# A nanobody against enoyl-CoA hydratase

The target is an enoyl-CoA hydratase from the Terrabacteria group of bacteria. The site consists mainly of strands, with a short stretch of helix and a loop beside them.

Target sequence: MQLKPGDHASLSKTITPEDVAEFARITSDTNPLHLDEEYAKQTRFGGRIVHGMLGASLISAVIGTALGGPIYLGQTLKFVKPIRIGETITATAEVIAVREDKHIVTLKTIVTNERGEEVIVGEATVLPI

Starting nanobody: QVQLVESGGGLVQAGGSLKVSCAASGRTISEYIMAWFRQAPGKEREFVSGILVDGKTYYADSVKGRFTISRDNTKNTVSLQMDSLKPEDTAVYYCAAARIFLSSGSSEEYVDYWGQGTQVTVSS

Backbone model:
């Protein structure tokens, strides 16, 4: 698949309580902020939030399934807003640069919520196969 | 698991307007990217318009400026308002639900659920 600047793809997923529990089980990230409602109520978030890295994982999914499955070289992430359990989030990856001499592709990566607010922002570098 | 039923197709003269609608059942469309595809006789089905969960819209170049996609998550419907219709817009229009959208024209392989289609015929 030949990627060029302006190419983009998006993937949407509703994050269920079951998804959060499974992510915690698989990754061993059992931080009570994600799992214990009574604990999370005492924080500035006022309740449980989705793991930032679970939300970010959808970036890998959209790149891998819709943009040709390139070799993933790097990813930067900034977690700018919390994700609530039950929200549907959308990961979008857009090609912003192609290094023709090395075939390395730079992608702008964003996760948005149902209101269109950016919850995760960052950049990926990939190598097309 | 999601059923999509299109309506509103018909015969219209060139330059006219028509609105097609898609009613969903089984699951709420609020979780899905919704899209319209169309297929003219003897041609491959092509992307017409899409609306993402976050409200962003996309249009094929051939319909941009003439067609408007909208969704109503409360009524579980998606609509396509078609203005300034041309004979080449004649096709069966299909509603589609997907979790993936690709900018180079949505590939049919990413569509999770299809409607059965509604005929739009534009006479000269």
């Amino acid at each position: 698949m030949q990627l060029k600047p302006g190419d983009h793809a998006s993937l949407s997923k509703t994050i269920t309580p079951e998804d959060v529990a499974e992510f915690a089980r698989i990754t061993s990230d059992t931080n009570p902020l994600h799992l214990d409602e009574e604990y999370a109520k005492q924080t500035r978030f006022g309740g449980r939030i989705v793991h930032g890295m679970l939300g970010a994982s959808l970036i890998s999914a959209v790149i891998g399934t819709a943009l040709g499955g390139p070799i993933y070289l790097g990813q930067t992430l900034k977690f700018v807003k919390p994700i609530r359990i039950g929200e549907t989030i959308t990961a979008t990856a857009e090609v912003i640069a192609v290094r023709e001499d090395k075939h390395i592709v730079t992608l702008k990566t964003i996760v948005t919520n149902e209101r269109g607010e950016e919850v995760i922002v960052g950049e990926a570098t990939v190598l097309p196969i | 698991q999601v059923q999509l039923v299109e309506s509103g197709g018909g015969l219209v003269q060139a330059g006219g307007s028509l609105k097609v609608s898609c009613a969903a059942s089984g699951r709420t469309i609020s979780e899905y990217i919704m899209a319209w595809f169309r297929q003219a006789p003897g041609k491959e089905r092509e992307f017409v318009s899409g609306i993402l969960v976050d409200g962003k819209t996309y249009y094929a170049d051939s319909v941009k400026g003439r067609f408007t996609i909208s969704r109503d998550n409360t009524k579980n419907t998606v609509s396509l308002q078609m203005d300034s219709l041309k004979p080449e817009d004649t096709a069966v229009y299909y509603c589609a639900a997907a979790r993936i959208f690709l900018s180079s024209g949505s590939s049919e392989e990413y569509v999770d659920y299809w409607g059965q289609g509604t005929q739009v015929t534009v006479s000269s």

Every structure and binding outcome here comes from computation, and none has been measured. Numbering runs sequentially along each chain, without an antibody scheme. Residues belong to the binder unless marked as the target's. Each variant is built on and compared with the current lead, initially the starting nanobody.

## The CDR3 strand and neighbouring CDR2

Do S103V and Y110D, both in CDR3, sacrifice binding strength?

Result: Yes, a great deal of predicted strength is sacrificed. In the current lead, S103 hydrogen-bonds to the backbone of target H8, while Y110 bonds to the backbone of target T65 and rests against target A66. The variant cannot be placed reliably, and the two edits' effects cannot be separated.

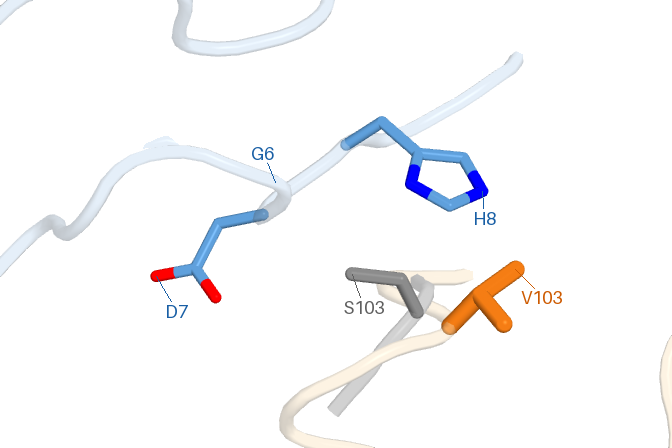
S103V beside target G6, D7 and H8, with the old side chain gray, the new one orange and target residues blue. Dashes in these pictures mark polar contacts in a single prediction; only those that persist from model to model count as bonds in the text.

Is binding impaired by D54N in CDR2?

Result: Yes, predicted binding is impaired. Both residues hydrogen-bond to target T112, so the contacts leave the decline unexplained. Aspartate's charge may make it the better partner.

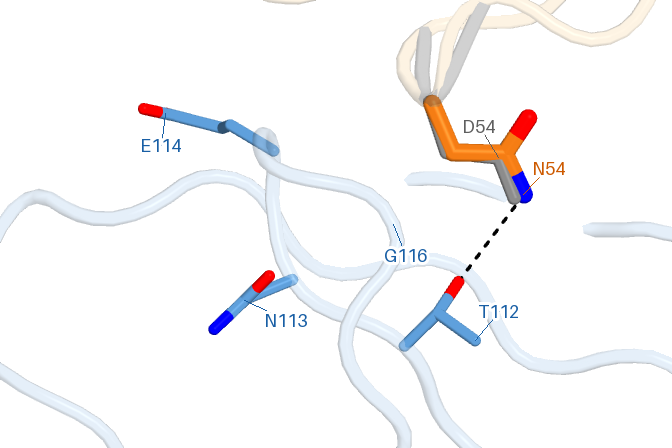
D54N beside target T112, N113, E114 and G116.

If you tried S30H in CDR1 with S103T, what outcome would you anticipate?

Result: A predicted decline. Position 30 grazes target T88 and now target E114 too, while T103 keeps serine's bonds to target H8. L52 and Y110 even gain packing, so the contacts offer no clear cause.

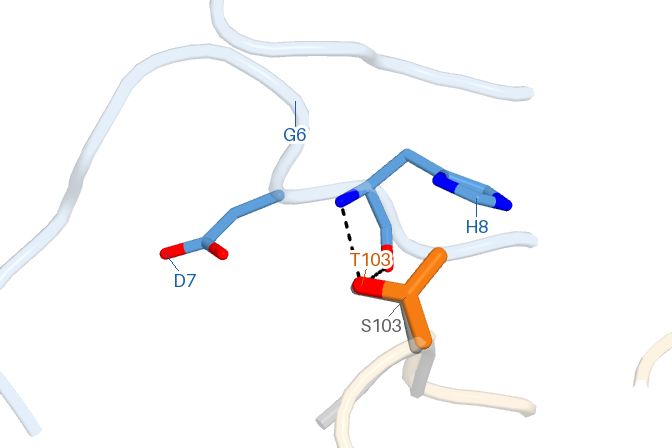
S103T beside target G6, D7 and H8.

Does S103N sacrifice binding strength?

Result: No, predicted strength is about the same. Asparagine keeps the backbone pairing with target H8, shifts the other hydrogen bond to the backbone of target G6, and also lies against target D7. A polar substitute seems tolerated, but the current lead keeps serine.

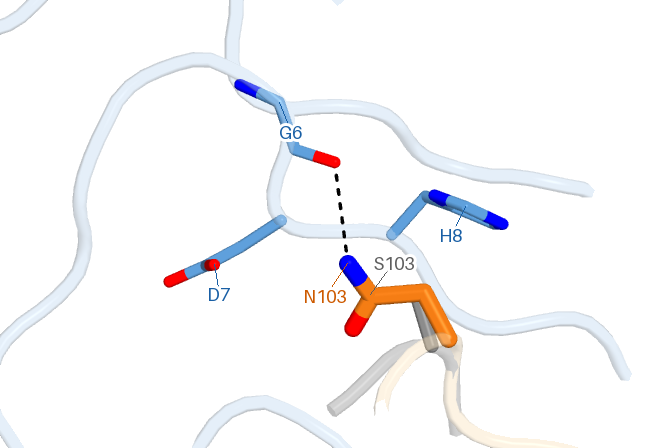
S103N beside target G6, D7 and H8.

Is binding impaired by L52Y in CDR2 with L102V in CDR3?

Result: Yes, modelled binding is impaired. Y52 settles against target S10 and V102 against target A66, where the leucines only brush the surface. However, D54 trades its bond to target T112 for packing against target G116, which may outweigh those gains.

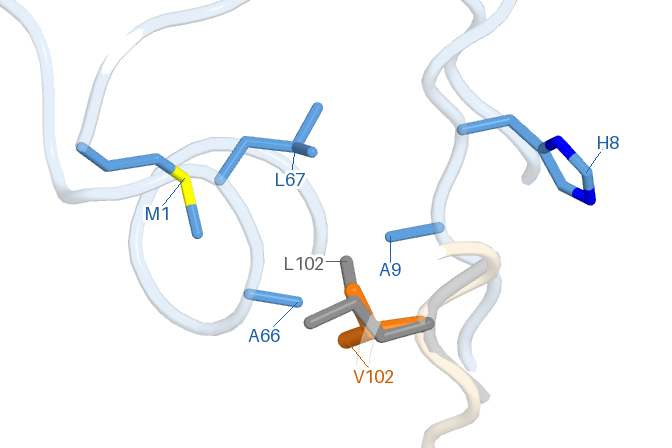
L102V beside target M1, H8, A9, A66 and L67.

If you tried R99T and I100L in CDR3, what would you expect for binding?

Result: A computed decline. T99 retains the backbone bond to target S12. L100 keeps the packing against target L11 and, along with L102, gains packing against target A66. These contacts do not account for the setback.

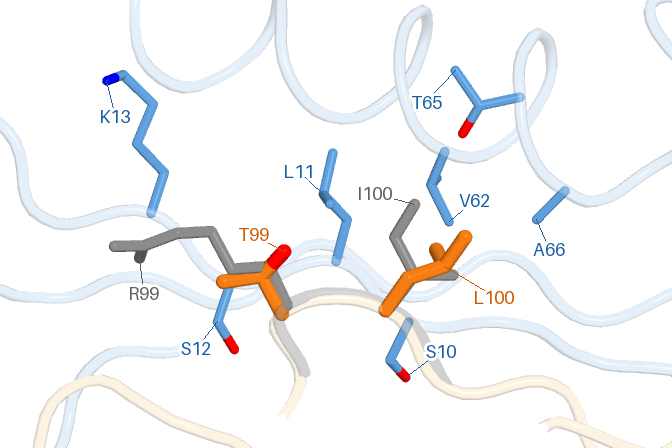
R99T and I100L near target L11, S12, T65 and A66.

## The helix, the loop and the rim

Do F101V and Y110F in CDR3 sacrifice binding strength?

Result: Yes, predicted strength falls sharply. F101 lies against target H8 and pairs with the backbone of target S10, whereas the variant has no dependable placement. Valine removes a ring, and F110 lacks the hydroxyl that presumably bonds to target T65. Either loss could matter.

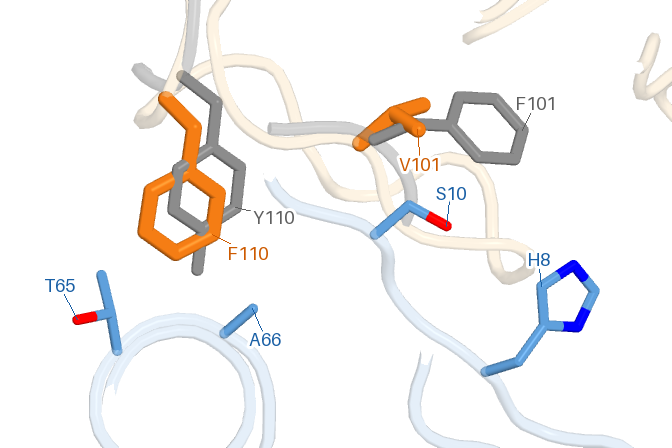
F101V and Y110F with target H8, S10, T65 and A66.

Is binding impaired by E31Q in CDR1 with Y110T?

Result: Yes, it is predicted to be impaired. Q31 skims target S12, T14 and T88 just as glutamate does. T110 loses tyrosine's hold on target T65 and A66, although L102 gains packing there. Threonine is probably too short to reach the helix, but its effect is not isolated.

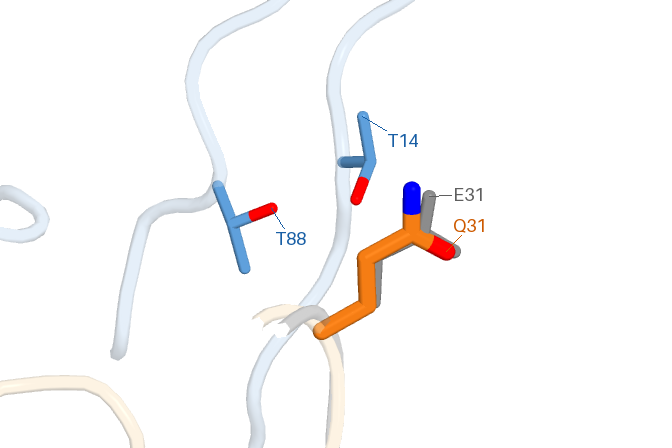
E31Q beside target T14 and T88.

If you tried D54S, what outcome would you anticipate?

Result: A decline in predicted binding. The hydrogen bond to target T112 gives way to glancing contacts with that residue and the adjoining loop. Together with D54N, this suggests that both reach and negative charge are useful here.

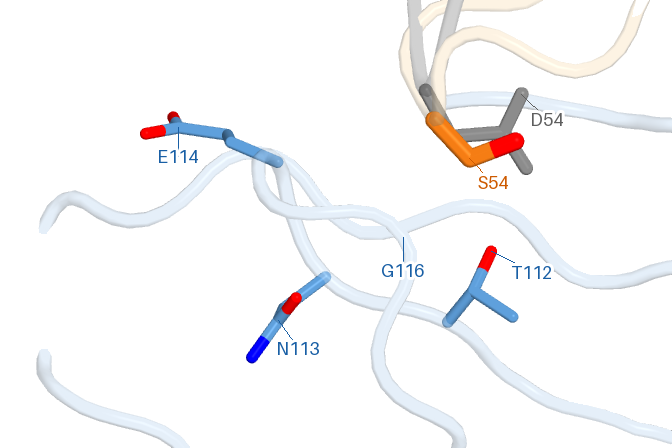
D54S beside target T112, N113, E114 and G116.

## CDR3 between strand and helix

Do R99T and S107G in CDR3 sacrifice binding strength?

Result: No, predicted strength improves, and both edits enter the current lead. Position 99 keeps its backbone bond to target S12, which needs no long side chain, and V53 gains packing against that same residue. Position 107 has no lasting contact before or after. Glycine may help the loop settle, though neither edit can be credited alone.

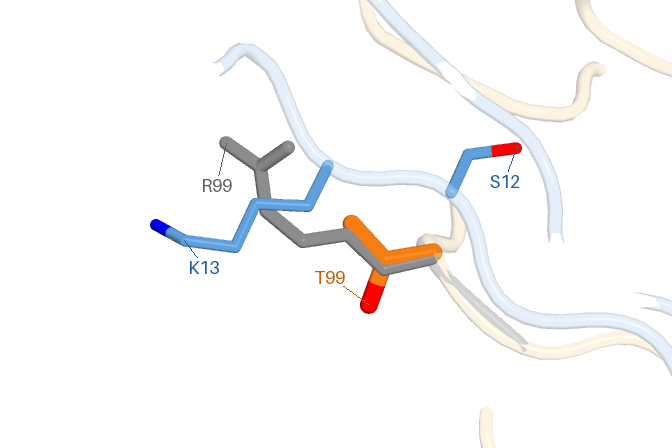
R99T beside target S12 and K13.

Is binding impaired by L102I with S103T?

Result: Yes, computed binding is impaired. I102 turns light contact into packing against target A9 and A66, and T103 keeps the bonds to target H8. Y58 gains a hydrogen bond to target H8, while Y110 stops packing against target A66. This mixed picture singles out neither edit.

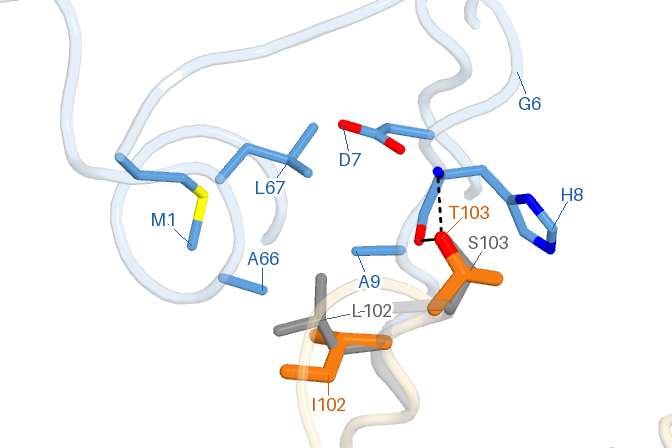
L102I and S103T near target D7, H8, A9 and A66.

If you tried I100Y with Y110I, how would you expect binding to fare?

Result: A steep predicted decline. No trustworthy arrangement of the complex emerges. Tyrosine may be too bulky where I100 meets target L11, and isoleucine at 110 has no side-chain group able to bond to target T65.

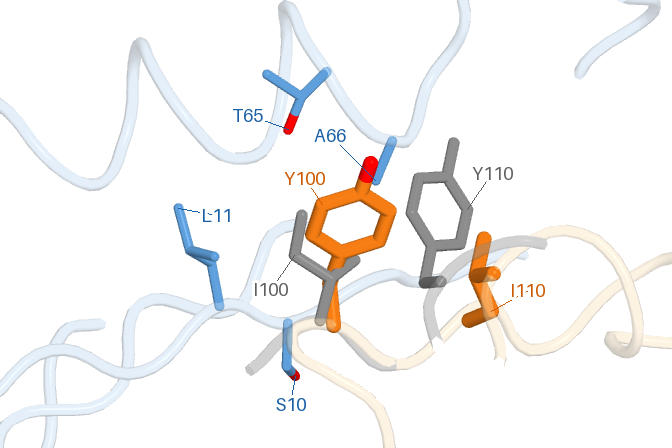
I100Y and Y110I with target S10, L11, T65 and A66.

Do F101D and S103G sacrifice binding strength?

Result: Yes, modelled strength drops greatly. Both original side chains lie against target H8, and the variant's position is uncertain. Replacing a ring with a charge while removing serine's hydroxyl plausibly strips support from the strand pairing.

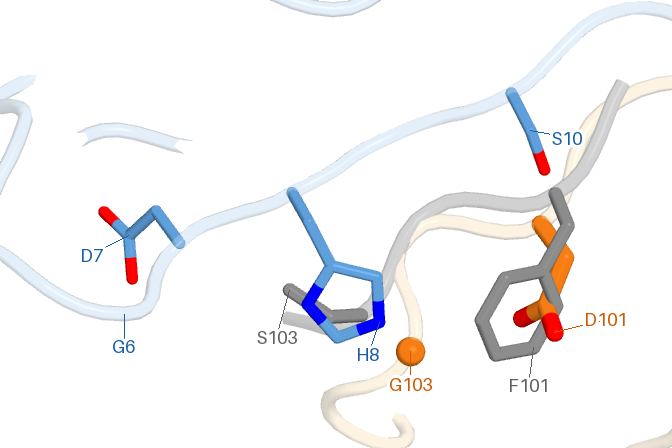
F101D and S103G with target G6, D7, H8 and S10.

Is binding impaired by L102I alone?

Result: Not at all; predicted binding is enhanced, and the edit joins the current lead. Isoleucine sits against target A66, which leucine only grazes, although Y110 loses its own packing there. Branching near the backbone may suit this strand-like stretch. The earlier pair differs only by S103T, which points to threonine as the liability in that variant.

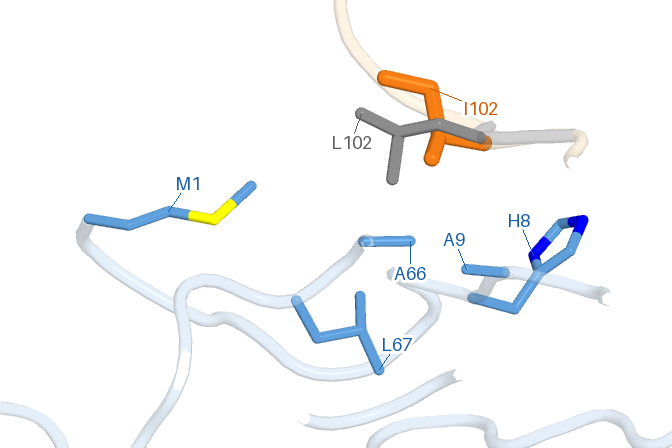
L102I beside target M1, H8, A9, A66 and L67.

If you tried L52P with I102V, what outcome would you anticipate?

Result: A large computed decline. V102 still meets target A66, while P52 loses leucine's faint contact with target S10. Proline may distort the CDR2 backbone, though valine's smaller size could also contribute.

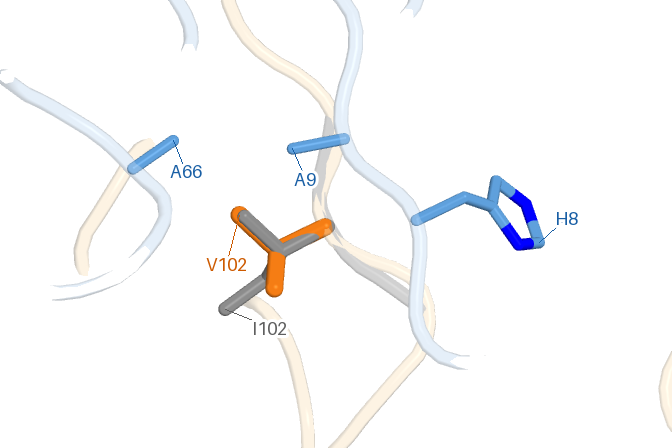
I102V beside target H8, A9 and A66.

Do I100Q and S103N sacrifice binding strength?

Result: Yes, much predicted strength is lost. Q100 stays against target L11 and adds a hydrogen bond to target T65, N103 bonds to target G6 and H8, and V53 loses packing against target E114. Since S103N alone is neutral in an earlier lead, suspicion falls on placing polar glutamine against a hydrophobic leucine.

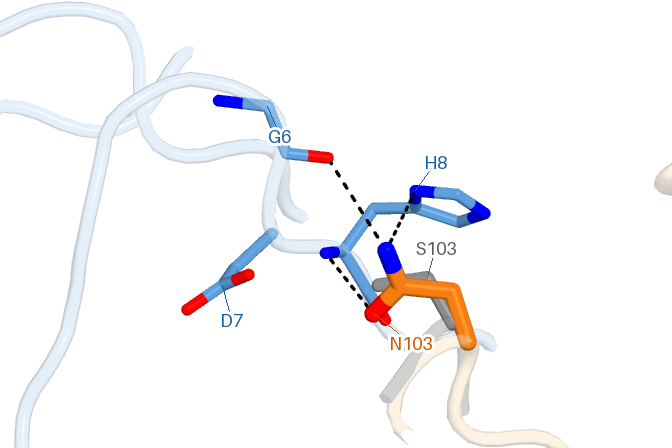
S103N beside target G6, D7 and H8.

## The outer turn of CDR3

Is binding impaired by S106G with E108A?

Result: Not at all; modelled binding is enhanced, and both edits are kept. Neither position touches the target consistently before or after, so direct contacts cannot explain the gain. A more flexible turn or the removal of a charge might help.

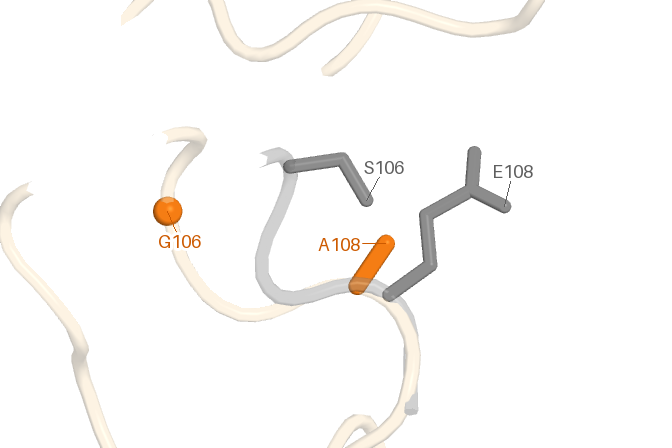
S106G and E108A, with the old binder overlaid on the new pose and no target residue close enough to draw.

## The whole interface

The last variant is the best overall. It carries R99T, L102I, S106G, S107G and E108A, and is predicted to bind far better than the starting nanobody, with a confidently modelled interface.

Final nanobody: QVQLVESGGGLVQAGGSLKVSCAASGRTISEYIMAWFRQAPGKEREFVSGILVDGKTYYADSVKGRFTISRDNTKNTVSLQMDSLKPEDTAVYYCAAATIFISSGGGAEYVDYWGQGTQVTVSS

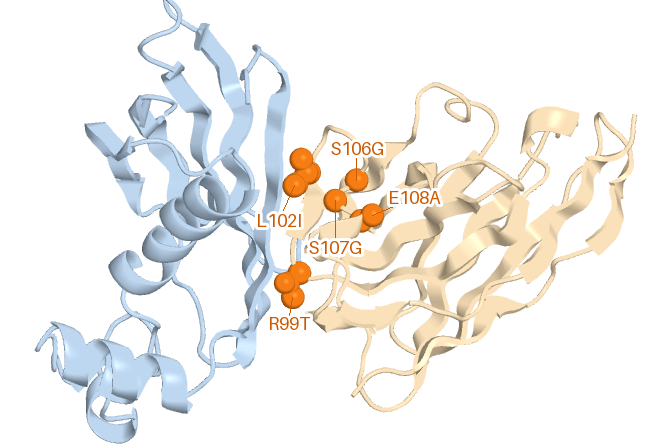
The final complex, with the target pale blue, the binder pale orange and side chains that differ from the start as orange spheres.

The predictions favor a CDR3 whose backbone at 99, 101 and 103 pairs with target S12, S10 and H8. Along it, they favor isoleucine at 100 against target L11, phenylalanine at 101 against target H8, isoleucine at 102 against target A66, and serine or asparagine at 103. On the flanks, they favor aspartate at 54 bonding to target T112 and tyrosine at 110 reaching target T65, with E31, V53 and Y58 supplying further packing. Small residues suit positions 106 to 108, though this preference, like those at 100, 101 and 110, rests on paired edits.

The predictions argue against threonine at 103 and against asparagine or serine at 54. Less directly, they discourage proline at 52, polar or bulky residues at 100, and replacing F101 or Y110. Extra contacts alone are a poor guide, since several variants gain them and still lose predicted strength.